# Designing a minibinder against a Spirochaetota protein

The target is the glycosyltransferase 2-like domain-containing protein from a Spirochaetota bacterium.

Target sequence: MKPHGDTTVTVEGIVVRSKPRYSSNPEGIKNNWEQILKGASGLDRWILWADTDESFALTPEALEKVESFAASLKEHRCIALIFTVSNPIMPFYISKIKAVIGIPFFSSESGEEIKDFITQISTKN

Starting binder: MSEERREMIDVSMEFMFKNPDEMEPNDWGTPEQQKEGREWLKIAKESKTLEEAKEKIKKLVEEQ

Backbone model:
């Protein structure tokens, strides 16, 4: 079984930025999560930026995986979750994800607003 | 419209059509994002079949 989707994970400072494309199945979500944790492994505290594009969507099974991983973010020393809002479906996924996290959340269509939030959360800790 | 975007619509609309009560667009984003989410959810709720819902959304997106 091959993961569906194309993901790039980069780390700058305490920001782990994941750029998933295309619809993701559960295997693609698991692979993305493993790359995120690898990127965060050397950080005492970090911010996760899920920088999605307009083609991104989740099957119900993939959303369950995302919810499970999101629920564990605080335990992995993540201090905030950020989503780029890239299409009209993102509201539906975000409502489910937001319900299970115990850390600050932000979402925006604007890279500038996201970068401003990153600055705020970084300096307040 | 790209094949990737058509697939996104198919996956998303299947989710909404089968699980309309699990969504709450009022909880995030800008008022514009909330409005768009409500429009898609309304189409999912009002359509008689999943294929009807998918086609309505594809037409809506192509008109933009």
């Amino acid at each position: 079984m091959k993961p569906h989707g194309d993901t790039t994970v980069t780390v700058e400072g305490i920001v782990v930025r994941s750029k998933p494309r295309y619809s993701s199945n559960p295997e693609g979500i698991k692979n993305n999560w493993e790359q995120i944790l690898k990127g965060a492994s050397g950080l005492d505290r970090w911010i996760l930026w899920a920088d999605t594009d307009e083609s991104f969507a989740l099957t119900p099974e993939a959303l369950e995986k995302v919810e499970s991983f999101a629920a564990s973010l605080k335990e992995h020393r993540c201090i905030a979750l950020i989503f780029t809002v890239s299409n009209p479906i993102m509201p539906f996924y975000i409502s489910k994800i937001k319900a299970v996290i115990g850390i600050p959340f932000f979402s925006s269509e604007s890279g500038e607003e996201i970068k401003d939030f990153i600055t705020q959360i970084s300096t307040k800790n | 419209m790209s094949e990737e975007r058509r697939e996104m619509i198919d996956v998303s609309m299947e989710f909404m059509f089968k699980n309309p009560d699990e969504m709450e667009p009022n909880d995030w984003g800008t008022p514009e994002q909330q409005k768009e989410g409500r429009e898609w959810l309304k189409i999912a709720k009002e359509s008689k079949t999943l294929e009807e819902a998918k086609e309505k959304i594809k037409k809506l997106v192509e008109e933009q």

All structures and binding outcomes here are computed, and none has been tested by experiment.

## F15S and E36L

Does binding get better or worse with F15S and E36L? Far worse, the prediction says, so the starting design remains the parent. Binder F15, on the first helix, rests against target T59, P60, L63 and Y93, while binder E36 meets target P88. The candidate cannot be placed reliably, so losing the ring's hydrophobic surface is only a plausible cause.

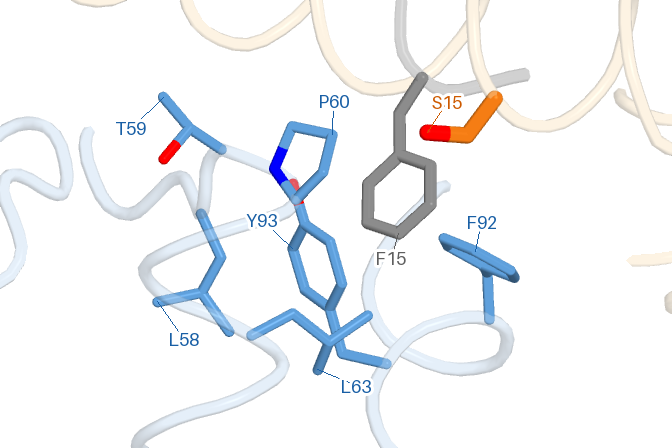
F15S near target P60, L63 and Y93, with the old side chain gray, the new one orange and target residues blue. Each close-up shows one of several predicted models, with close polar atoms joined by dashes; the text goes by what most predictions agree on, which may be fewer bonds.

## S12M and W28M

Could S12M and W28M cost the binder some grip? Yes, the predicted grip loosens, and the parent stays. Binder S12 touches target I89 and hydrogen-bonds to target Y93, and W28 in the binder's loop lies against target P91 and F92. Methionine lacks serine's hydroxyl and needs more room, but without a dependable model of the complex, neither mutation can be singled out.

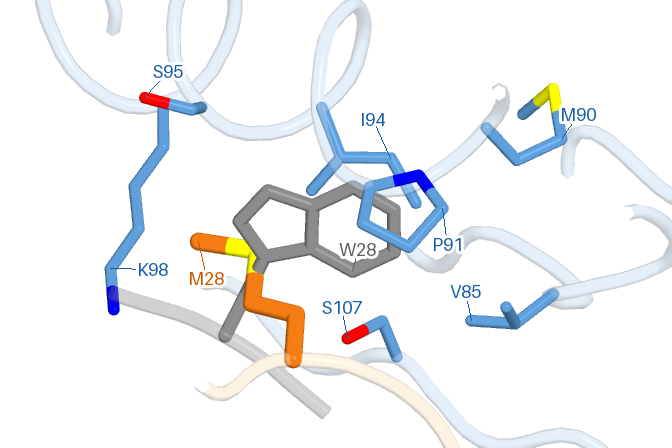
W28M near target V85, P91 and I94.

## M16W, M23H, G29N and Q33F

Is combining M16W, M23H, G29N and Q33F an upgrade? No, it is a predicted downgrade and is dropped. The parent's M16 and M23 touch target I89 and F92 respectively, its Q33 hydrogen-bonds to target E109, and its G29 has no lasting contact. Phenylalanine's side chain cannot supply that bond, which may contribute, though the candidate's placement is uncertain.

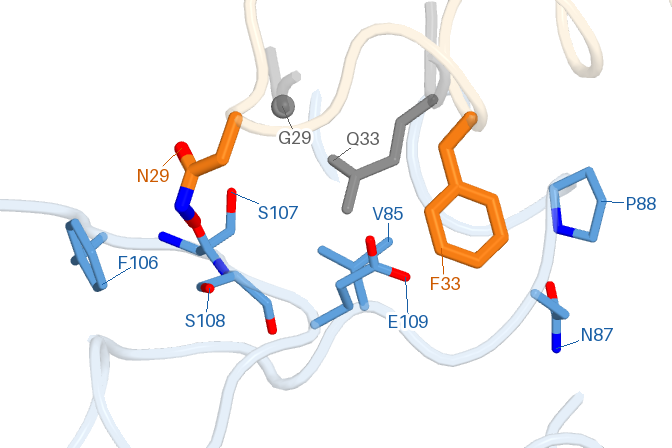
Q33F and G29N, with target V85, P88 and E109.

## N26D and E39Q

Do N26D and E39Q leave binding unchanged? No, predicted binding goes up, and this candidate becomes the parent. Neither binder position, 26 in the loop or 39 on the second helix, steadily touches the target before or after. Binder E22 even loses its salt bridge to target K96, so the contacts do not explain the gain.

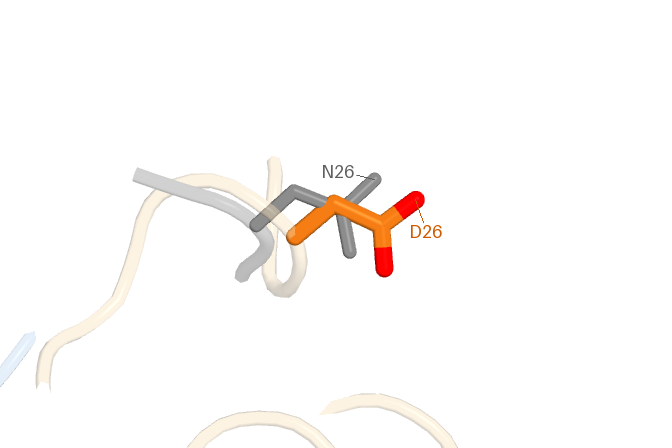
N26D, with the old binder laid onto the new pose and no target residue close enough to draw.

## F15Y and Q33E

Can you tell me whether F15Y with Q33E binds better or worse? Worse, by prediction, and both are discarded. Binder Y15 keeps the same neighbors but brings a hydroxyl to a largely nonpolar patch. Binder position 33 gains contact with target V85, yet trades its hydrogen bond to target E109 for a close approach of negative charges. Either mutation could be responsible.

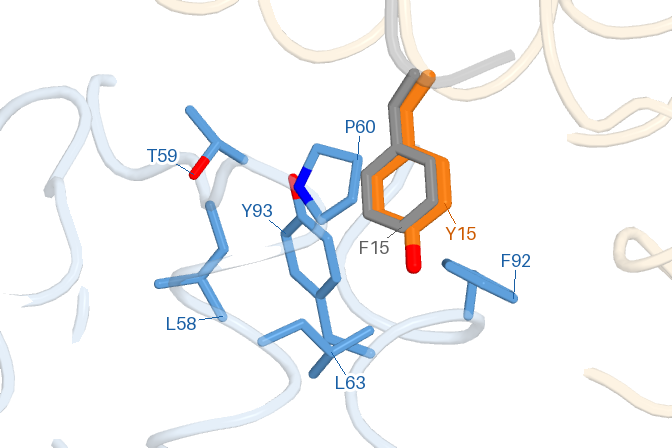
F15Y among target P60, L63, F92 and Y93.

## E4H and M16W

Might E4H and M16W weaken the binder's hold? Yes, the computed hold loosens greatly, and the parent stands. Binder E4 leans on and hydrogen-bonds to target Y22, and binder M16 meets target I89. No trustworthy bound arrangement emerges for the candidate. Tryptophan may be too bulky at 16, but neither candidate carrying it tests it alone.

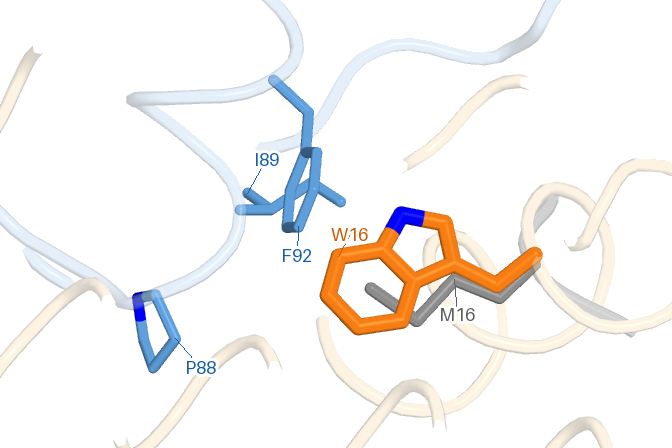
M16W beside target P88, I89 and F92.

## R5Q and M23L

Are R5Q and M23L an upgrade? No, the pair is a modeled downgrade and is set aside. Binder L23 touches target F92 just as methionine does. Neutral Q5 on the binder still reaches target E54 but cannot keep arginine's salt bridge. That loss seems the likelier cause, even though binder E22 regains its bridge to target K96.

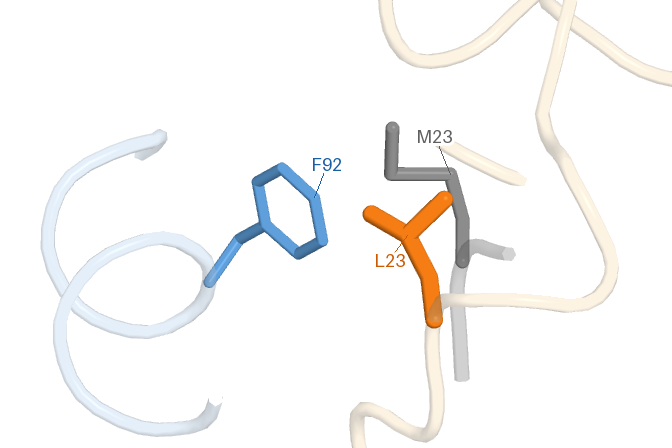
M23L beside target F92.

## E4K and W28S

Does binding stay the same with E4K and W28S? No, predicted binding rises sharply, making this the new parent. Binder K4 stays against target Y22 without the hydrogen bond. Where binder W28 presses on target P91 and F92, serine only grazes target V85, P91, I94 and S107.

The binder also shifts: its V11 gains target L58, and its F15 exchanges target T59 and F92 for I89 and K96. A small loop residue may let it settle more comfortably, though K4 could share the credit.

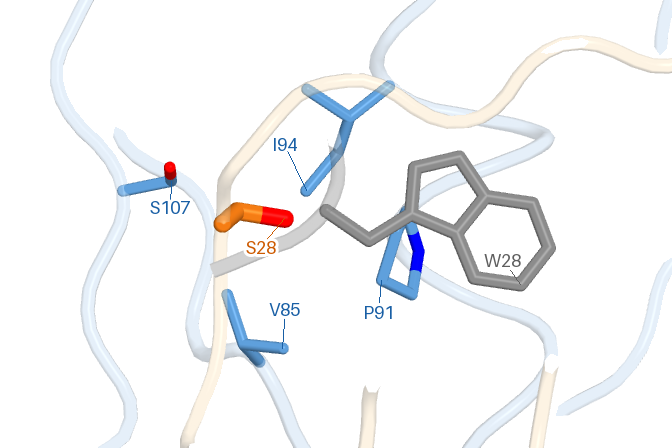
W28S near target V85, P91, I94 and S107, with the old binder laid onto the new pose.

## E7H and E36R

Is binding better or worse after E7H and E36R? Worse, the model suggests, so neither is kept. Binder H7 preserves hydrogen bonding to target S23 and reaches target Y22, while binder R36 stays on target P88. Elsewhere, binder K4 gains a salt bridge to target D53, but binder F15 leaves target I89 and K96. These mixed changes offer no clear cause.

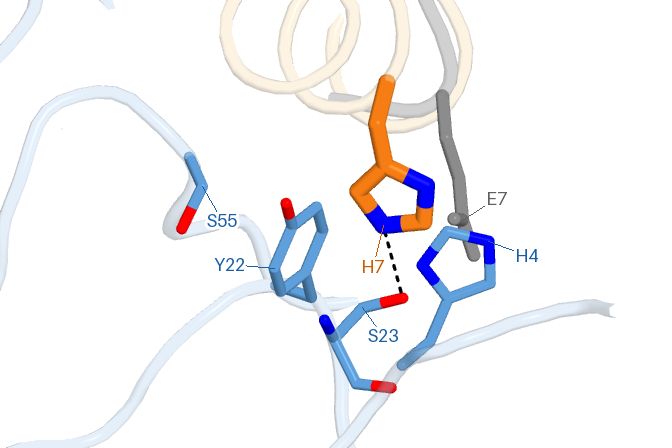
E7H near target H4, Y22 and S23.

## V11T, M16L, M23L and L60F

Could V11T, M16L, M23L and L60F cost the binder some grip? No, the predicted grip tightens, and all four enter the parent. Binder T11 keeps valine's contacts with target S23, A57, L58 and T59 and adds a hydrogen bond to S23. Threonine's similar shape and added hydroxyl seem suited to this partly polar patch.

The binder's new leucines preserve the methionines' contacts around target I89 and F92, and its F60 has no steady target partner. Binder E7 gains hydrogen bonds to target H4 and S23. No mutation's contribution is isolated.

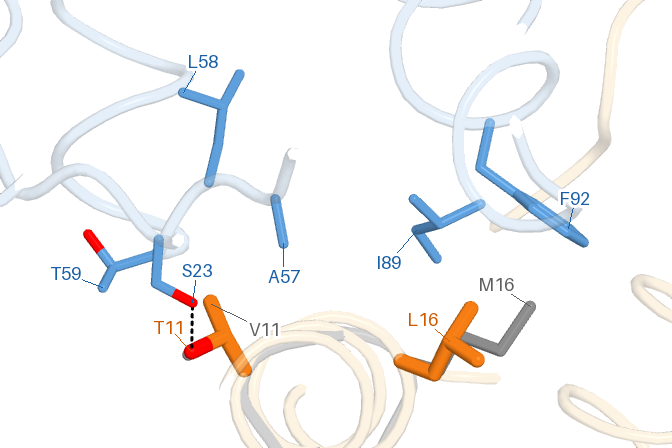
V11T and M16L, with target S23, A57, I89 and F92.

## S12Y and P25W

Is S12Y with P25W an upgrade? No, it is a large predicted downgrade and is rejected. Binder Y12 keeps target I89 and adds hydrogen bonds to target N87 and the F56 backbone. Binder W25 touches target P91 and F92, as proline does. However, binder E7 loses its backbone bond to target S23, and binder Q33 its bond to target V85. The added bulk may unseat other parts of the interface.

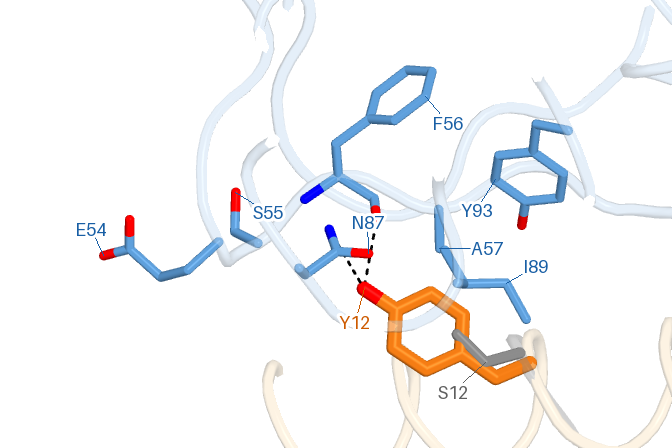
S12Y among target F56, A57, N87 and I89.

## M8F and E24Q

Do M8F and E24Q leave binding unchanged? Yes, predicted binding is about the same, and the parent is retained. Binder F8 adds target F56 and N87 to methionine's S55 and A57, while binder L16 loses target I89 and binder L23 loses target F92. These gains and losses may cancel. Binder position 24 bonds to target S95 through its backbone, which glutamine preserves.

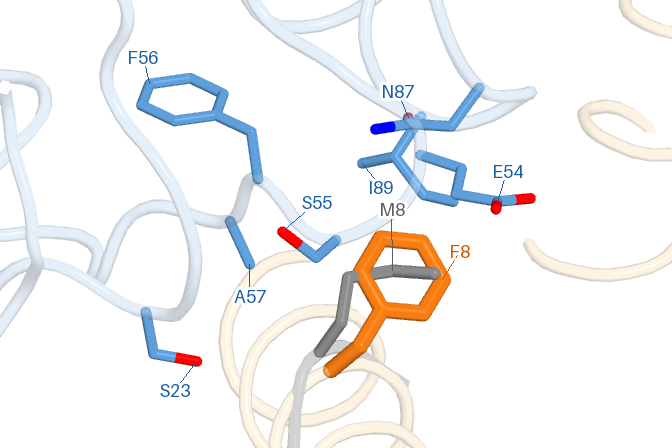
M8F near target S55, F56, A57 and N87.

## P25K and D26A

Does the candidate with P25K and D26A bind better or worse? Far worse, as computed, and it goes no further. Binder P25 rests on target P91 and F92, whereas lysine finds no lasting partner. In this parent, binder D26 touches target I94 and S95, shares a backbone hydrogen bond with target P91 and forms a salt bridge to target K98. Alanine merely touches P91 and F92. The loop probably loses both proline's rigidity and a charged anchor.

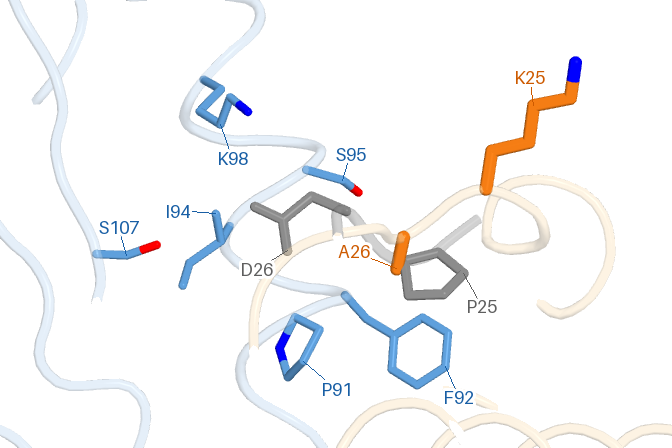
D26A and P25K, with target P91, F92, S95 and K98.

## E7L, F15L, L16Y and E36F

Could E7L, F15L, L16Y and E36F loosen the binder's grip? Yes, the modeled grip weakens greatly, and the parent stays. Binder L7 loses glutamate's bonds to target H4 and S23, and binder Y16 leaves target I89 and F92. Binder L15 keeps target P60 but loses L63 and Y93, while binder F36 remains on target P88. The damage probably lies along the first helix.

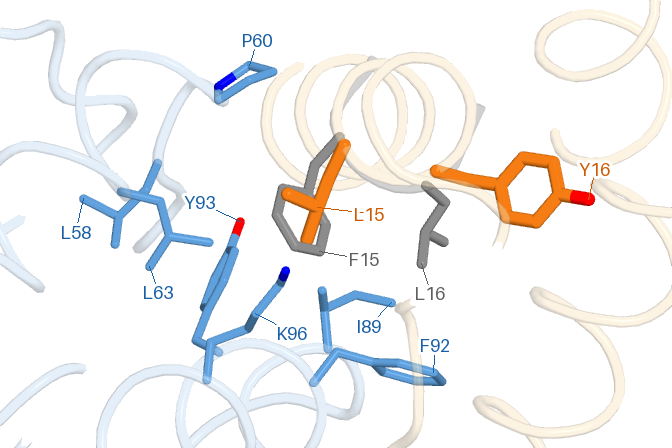
F15L and L16Y near target P60, L63, I89 and Y93.

## L23F and Q34R

Are L23F and Q34R an upgrade? No, a predicted downgrade, so neither carries forward. Binder F23 keeps target F92 and adds K96, while binder R34 loses glutamine's faint touch on target P91. Neighboring binder Q33 loses its hydrogen bond to the target's V85 backbone, which may outweigh the larger ring's reach.

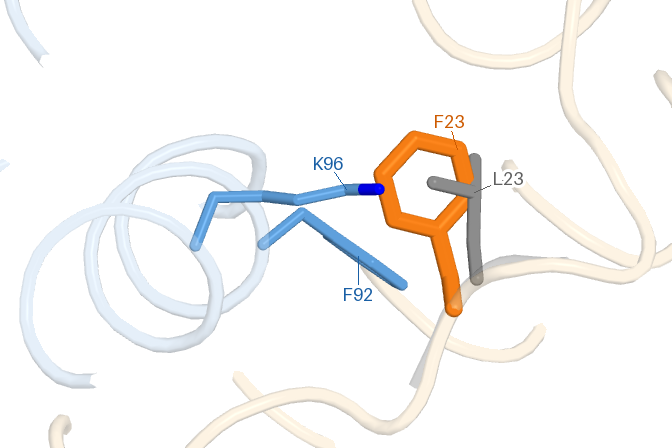
L23F beside target F92 and K96.

## F15L and D26Q

Is binding unchanged by F15L and D26Q? No, predicted binding goes down, and the parent remains. The smaller binder L15 keeps target L63 and Y93 but loses P60. Binder Q26 lies against target P91 and F92, without aspartate's backbone bond to P91 or salt bridge to target K98. Either loss could explain the decline.

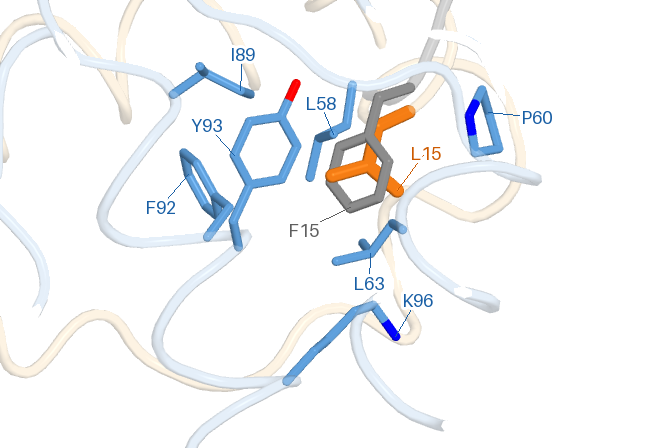
F15L among target P60, L63 and Y93.

## What this target wants from a binder

The best design carries E4K, V11T, M16L, M23L, N26D, W28S, E39Q and L60F. It has a confidently modeled interface and is predicted to bind far better than the start.

Final binder: MSEKRREMIDTSMEFLFKNPDELEPDDSGTPEQQKEGRQWLKIAKESKTLEEAKEKIKKFVEEQ

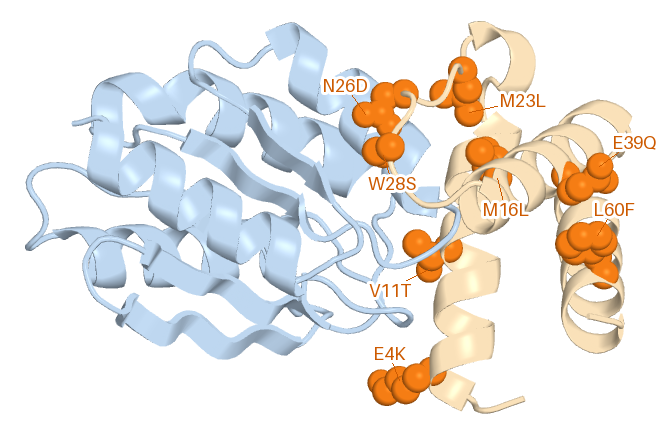
The final complex, with the target pale blue, the binder pale orange and side chains that differ from the start as orange spheres.

Because every candidate combines mutations, preferences at single positions are inferences. On the binder's first helix, the predictions favor phenylalanine at 15 against target P60, L63 and Y93, and leucine at 16 against target I89 and F92. They also favor hydrogen-bonding E7 and T11 near target S23, and a small residue at 12. Position 8 accepts methionine or phenylalanine, and K4 rests on target Y22.

In the binder's loop, they favor L23 and P25 against target F92, aspartate at 26 facing target K98, and a small serine at 28. On the second helix, they favor neutral Q33 bonding to the target's V85 backbone, with E36 and W40 against target P88.

The predictions discourage replacing binder F15, removing the charge at 5 or 26, putting large aromatics at 12, 16 or 25, and placing an acid beside target E109. Extra contacts from a larger side chain seem to help little when established hydrogen bonds are lost elsewhere.